Substitutions in a minibinder against a putative pterin-4-alpha-carbinolamine dehydratase

A loop tryptophan was the most distinctive residue of the site on the target, a putative bacterial pterin-4-alpha-carbinolamine dehydratase. The site also included a helical face and a strand. All structures and outcomes described here came from computational prediction, and none was measured in a laboratory.

Target sequence: MTEEEAHGYLAETPGWTLAEGATGIERKFRFKDFASAMEFVRKVGLLAEREGHHPDIAFGWGYCAVSFHTHKIHGLHENDFIMAAKVDALTE

Starting binder, 91 residues: MLRIQRAFFRLLRFLAELARRVRSIKLKVRARFLGPRRPDEPPVLEVEIRLLFRNDRGRDDRFVRRFSVSARRADQILEINRNILREVEGR

This is the structural model for those sequences.
């Protein structure tokens, strides 16, 4: 996927940012404490298992950073943005 | 991949308990879920834990652990959790 195509998809997932060279997308979610961040991580894990497409996850006290990419193509695919939208829906 | 997911949740539960137990100041976790590259390879969970805490001597201390757990040996997470607790409490 080109950088131009990635920006088109990003318009539909506000809050997600593009990694250097359009190699992935990431969003950092904020929470009040560690327990809240971990509950979100759990929800993301269940979603990823259902959909068959897993993120990289970094989390700690009050935050969770979720990133997606498609390893097979060493970059971004439409499914990465579909997953991003589904992750956003977990926060509503 | 279900076995890896269960190991990950066991890790999360353990980390929540550890953070309450050891006066944690800062805890960062990075987790990578690596699916099979080939049909016969098991999925792998790669983890890095960075913990800043106040130790039993009242001083700030750091603990860093990196490890991988394969779906075939997902039960290793329980032993890994016990080893982490033992090491942190020994500081």

Every change was made in the binder, and each mutant was built from and compared with the current lead, initially the starting design.

(1) Leucine in place of Ala19, in the first helix, was combined with isoleucine in place of Ala31, in the first strand. Ala19 had no steady target contact, while Ala31 shared a backbone hydrogen bond with target Ile57. With these changes, the binder was predicted to hold the target far more firmly, and it became the current lead. Leu19 packed against target Phe34, and Ile31 kept the backbone bond. Added nonpolar bulk probably filled the interface better, although neither change was tested alone.

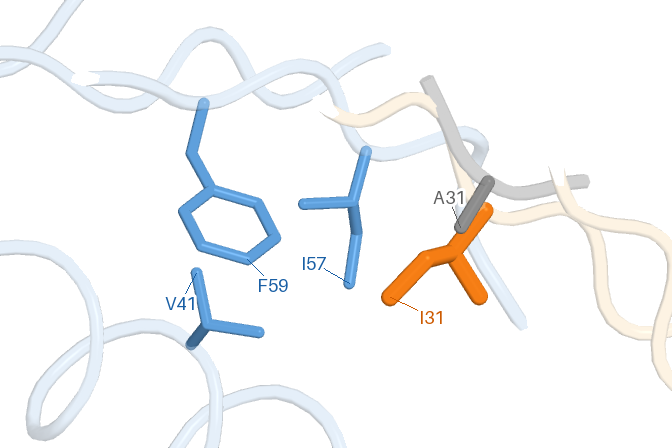
Isoleucine (orange) in place of Ala31 (gray), with target Val41, Ile57 and Phe59 in blue. The close-ups each come from a single predicted structure, whose polar contacts are dashed; the text counts only contacts that most of the models share.

(2) This mutant carried arginine in place of Gln5 and leucine in place of Arg30. The original helix and strand residues touched target Glu49 and Ala58, respectively. The computed verdict was a roughly equivalent binder, and the lead stood. Both contacts persisted, and Arg5 showed no salt bridge to target Glu49 despite their opposite charges.

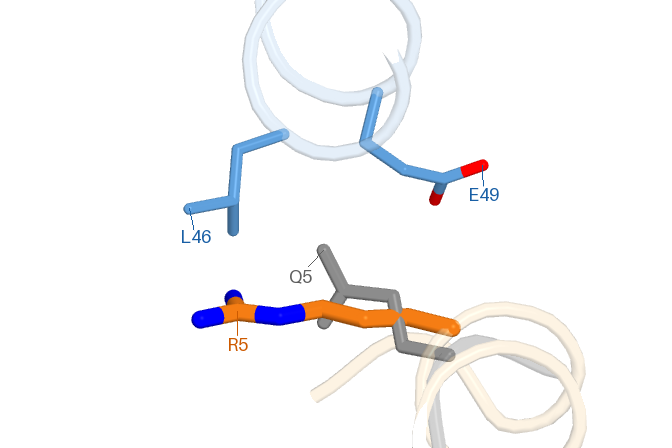
Arginine in place of Gln5, with target Leu46 and Glu49.

(3) Glutamate was put in place of Lys28, a strand residue that only grazed target Phe59, Gly60 and Tyr63. According to the prediction, this mutant bound better than the current lead, which it replaced. Glu28 formed a hydrogen bond to target Tyr63, plausibly helping because a carboxylate is a good acceptor for a tyrosine hydroxyl.

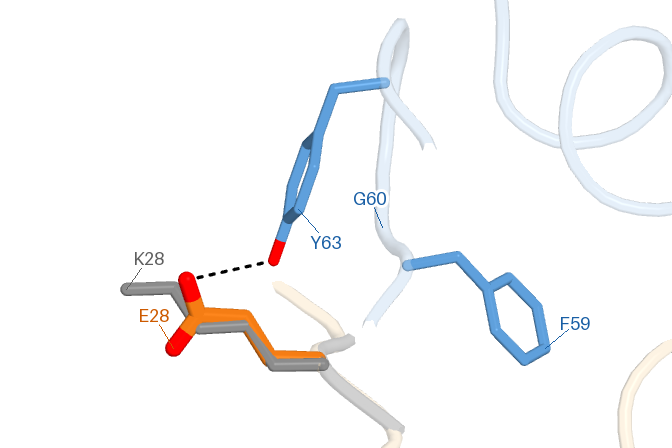
Glutamate in place of Lys28, with target Phe59, Gly60 and Tyr63.

(4) The strand received isoleucine in place of Glu28, threonine in place of Ile31 and leucine in place of Phe33. Glu28 had bonded to target Tyr63, Ile31 had paired with target Ile57 and touched target Phe59, and Phe33 had rested on target His54. In the model, the combination appeared to compromise binding severely, and it was dropped. The mutant could not be placed reliably on the target, so its contacts were unknown. Loss of nonpolar bulk at position 31 was one possible cause.

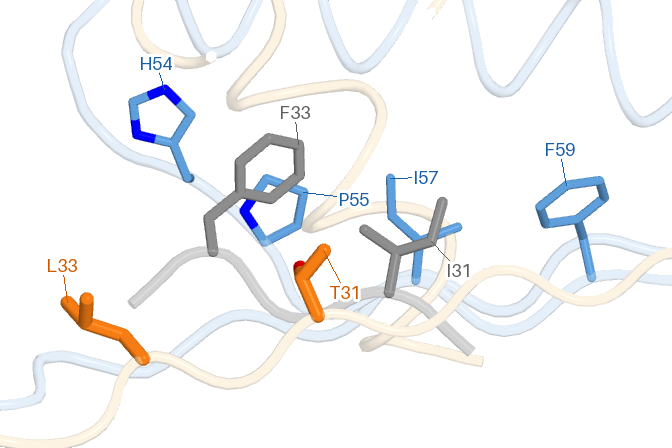
Threonine in place of Ile31 and leucine in place of Phe33, laid onto the earlier design's pose, with target His54, Pro55, Ile57 and Phe59.

(5) Serine in place of Leu2 and proline in place of Gly35 altered two loop residues that lacked steady target contacts. This mutant was predicted to be a better binder than the current lead and was carried forward. Ser2 hydrogen-bonded to target Glu49 through both backbone and side chain, Pro35 lay against target His71, and binder Gln5 gained a bond to the backbone of target Gly45. Either change, or both, may have secured the edges of the interface.

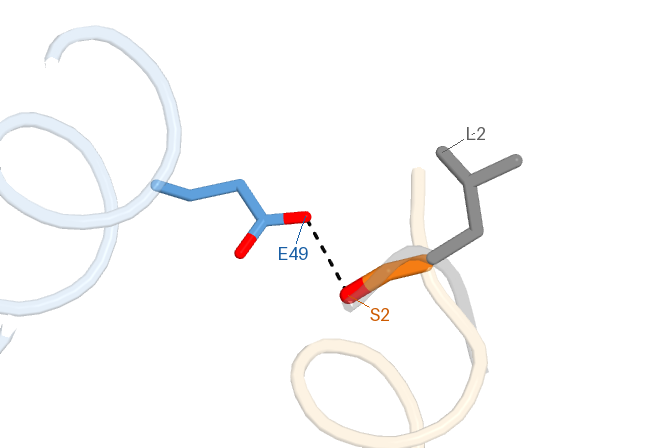
Serine in place of Leu2, with target Glu49.

(6) Asparagine in place of Phe9 accompanied glutamate in place of Leu27. From the helix, Phe9 had contacted target Arg42 and Leu46; from the strand, Leu27 had contacted target Phe34. The predicted verdict was greatly reduced binding, and neither change was kept. Asn9 only brushed target Arg42, while Glu27 exchanged target Phe34 for Trp61, touching it and hydrogen-bonding to its backbone. The new polar contact apparently could not repay the lost hydrophobic packing.

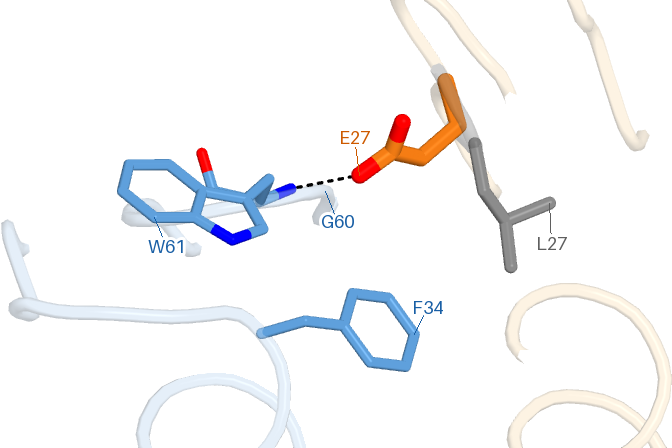
Glutamate in place of Leu27, with target Phe34, Gly60 and Trp61.

(7) This mutant had alanine in place of Gln5, isoleucine in place of Ser24 and aspartate in place of Lys26. Gln5 had bonded to target Gly45 and touched target Glu49, whereas loop residue Ser24 and strand residue Lys26 had no steady target partners. With these changes, the modelled binder held the target more firmly and became the current lead. Ala5 still touched target Glu49. Binder Ile24 and Leu19 now packed against target Trp61, which Asp26 scarcely reached. Nonpolar cover for the tryptophan was a plausible benefit, but no change was isolated.

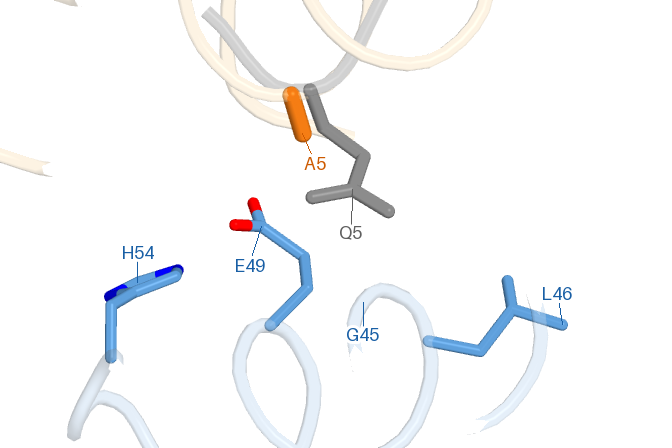
Alanine in place of Gln5, with target Gly45, Leu46, Glu49 and His54.

(8) Valine was tried in place of Ile24, the loop residue lying against target Trp61. The prediction returned an essentially equivalent binder, so isoleucine stayed. Val24 made the same contact, suggesting that a slightly smaller branched side chain sufficed.

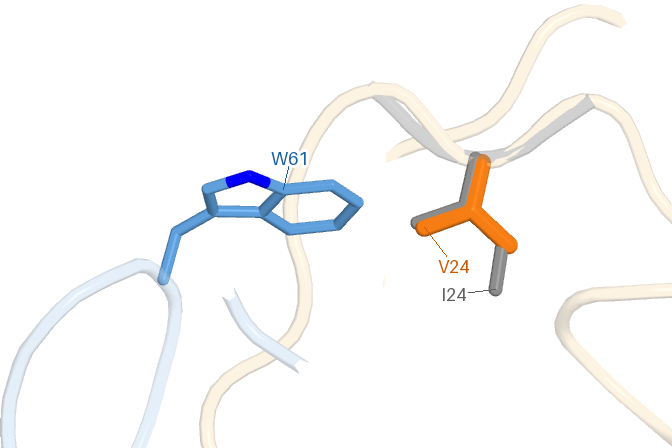
Valine in place of Ile24, with target Trp61.

(9) Lysine was put in place of Val29, a strand residue that both packed against target Phe59 and paired with its backbone. According to the prediction, the mutant bound far worse than the current lead, and it was discarded. No dependable bound arrangement emerged. Burying a charge beside the aromatic ring was probably costly and may have disrupted strand pairing.

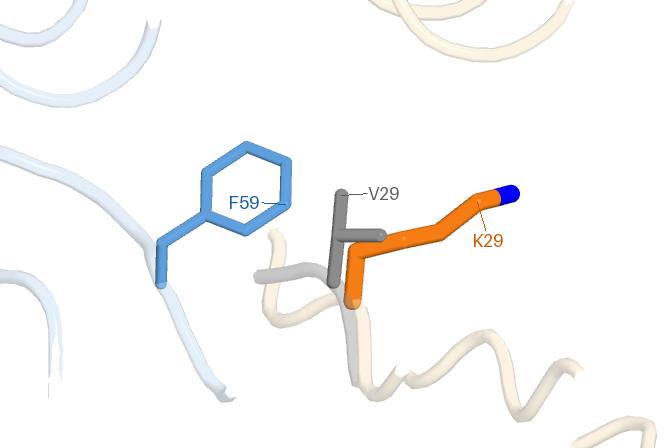
Lysine in place of Val29, with target Phe59.

(10) The first helix received histidine in place of Ala5 and phenylalanine in place of Leu12. Ala5 had touched target Glu49, and Leu12 had sat against target Met38, Val41 and Arg42. The pair appeared to weaken computed binding greatly and was not retained. His5 shifted to target Leu46, and Phe12 kept the leucine's partners. Binder Ser2 lost its bonds to target Glu49, and binder Phe9 lost target Arg42. One or both larger side chains may have displaced the helix.

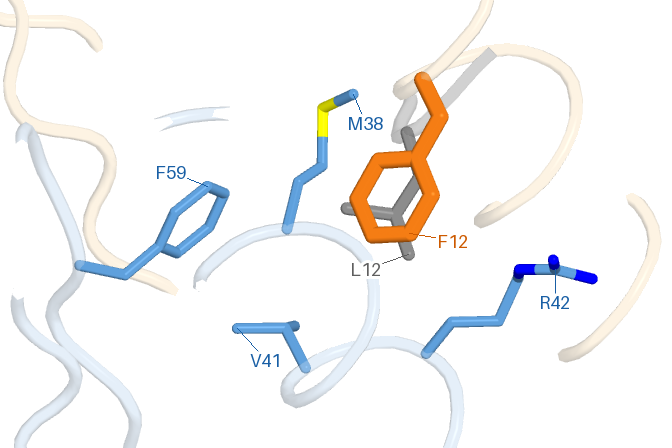
Phenylalanine in place of Leu12, with target Met38, Val41, Arg42 and Phe59.

(11) Proline was tried in place of Arg30, which rested on target Ala58. The mutant was predicted to be a worse binder than the current lead and was set aside. Pro30 made only glancing contact with target Ile57 and Ala58. Proline restricts the backbone and lacks an amide hydrogen, so it probably distorted the strand between the paired positions 29 and 31.

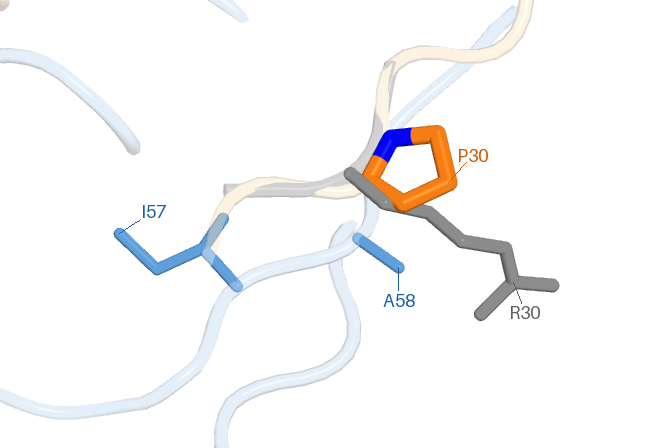
Proline in place of Arg30, with target Ile57 and Ala58.

(12) Valine in place of Phe33 altered the strand residue touching target His54. The computed verdict was essentially unchanged binding, and the lead stood. Val33 kept that contact, suggesting that an aromatic ring was unnecessary here.

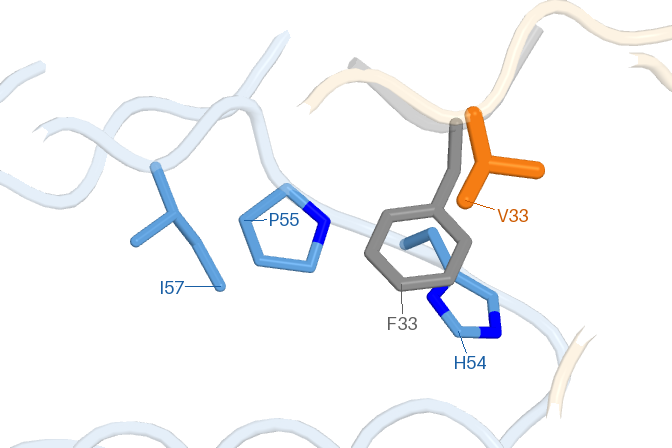
Valine in place of Phe33, with target His54, Pro55 and Ile57.

(13) This mutant combined lysine in place of Phe9, alanine in place of Val29 and serine in place of Ile31. Phe9 had covered target Arg42, Gly45 and Leu46, while Val29 and Ile31 had paired with target Phe59 and Ile57. With these changes, the binder was predicted to hold the target far less firmly, and all were dropped. Lys9 found no steady contact, but both backbone bonds survived and Ala29 still touched target Phe59. Strand pairing therefore seemed insufficient without nonpolar bulk, although the loss could not be assigned to one position.

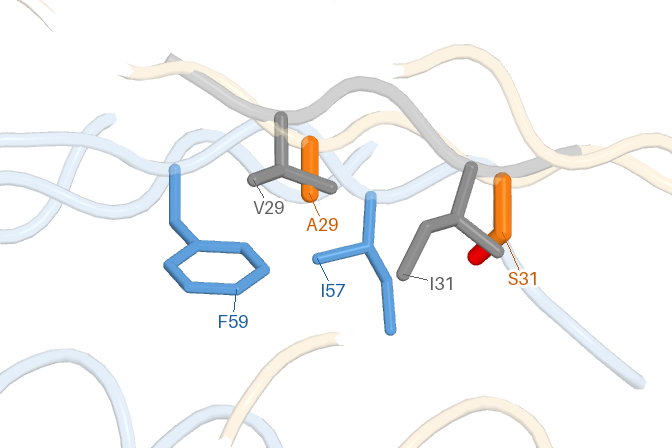
Alanine in place of Val29 and serine in place of Ile31, with target Ile57 and Phe59.

(14) Glutamine was put in place of Arg30, the strand neighbour of target Ala58. The model judged this a comparable binder, and arginine was retained. Gln30 lightly touched target Ile57 and Ala58, implying that the positive charge contributed little.

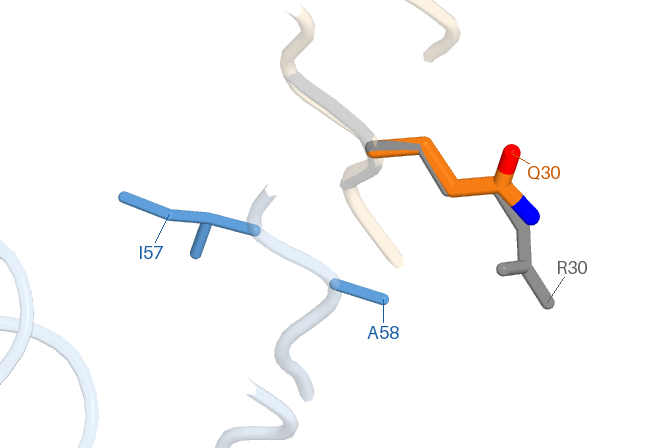
Glutamine in place of Arg30, with target Ile57 and Ala58.

(15) Alanine in place of Arg30 shortened the same side chain beside target Ala58. According to the prediction, the mutant bound much like the current lead, which stayed. Ala30 only skimmed target Ile57 and Ala58. This tolerance supported a backbone explanation for the proline result.

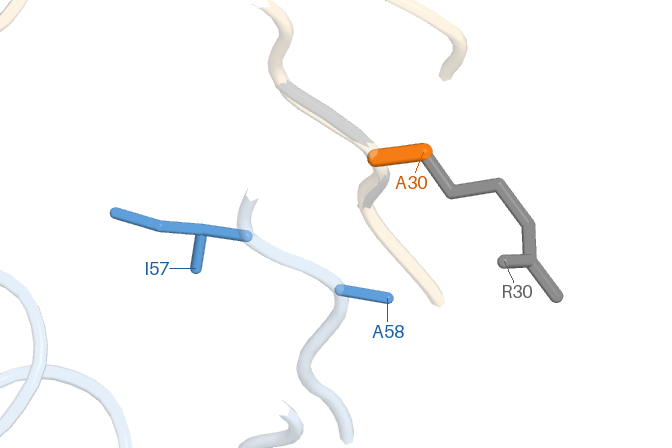
Alanine in place of Arg30, with target Ile57 and Ala58.

(16) Arginine was tried in place of Glu89, a second-helix residue without steady target contact. The change appeared neutral in the prediction and was not adopted. Arg89 also lacked a target partner, presumably because it lay away from the interface.

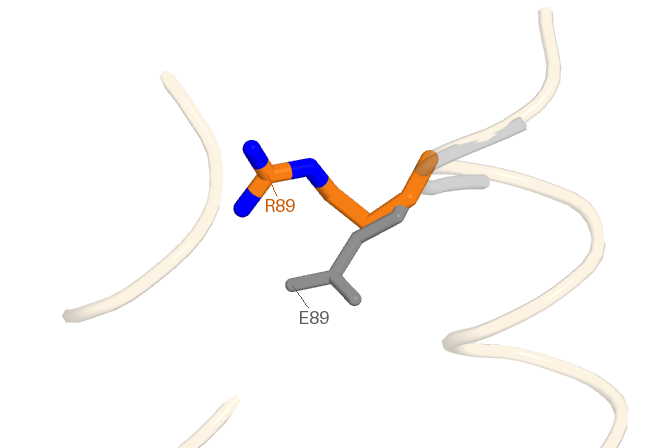
Arginine in place of Glu89, with no target residue close enough to be drawn.

The best design overall was mutant 7, which had a confidently modelled interface and was predicted to bind far better than the start. It carried Ser2, Ala5, Leu19, Ile24, Asp26, Glu28, Ile31 and Pro35, accumulated from mutants 1, 3, 5 and 7.

Final binder: MSRIARAFFRLLRFLAELLRRVRIIDLEVRIRFLPPRRPDEPPVLEVEIRLLFRNDRGRDDRFVRRFSVSARRADQILEINRNILREVEGR

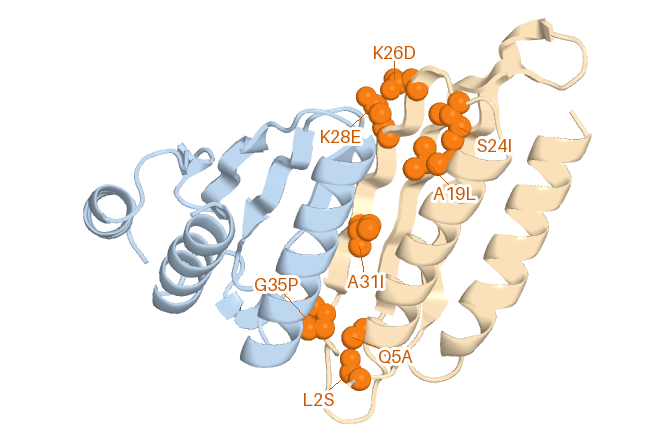
The final complex, with the target pale blue, the binder pale orange and side chains that differ from the start as orange spheres.

The predictions favored a binder that joined a hydrophobic helical face to a paired strand. Binder Phe8, Phe9, Leu12 and Leu15 covered the target helix from Met38 to Leu46, while aliphatic residues at binder positions 19, 24 and 27 gathered around target Phe34 and Trp61. Branched nonpolar residues were favored at binder positions 29 and 31, whose backbones paired with target Phe59 and Ile57. At the edges, the favored design placed a hydrogen-bonding Ser2 beside target Glu49 and Pro35 beside target His71. Glutamate was preferred to lysine at binder position 28, although its bond to target Tyr63 was intermittent and absent from the final model.

Binder position 33 accepted valine, and position 30 accepted every replacement tried except proline. Besides that proline, the predictions disfavored lysine at position 29, combinations that put polar or charged residues at positions 9, 27 or 31, and the joint enlargement of positions 5 and 12.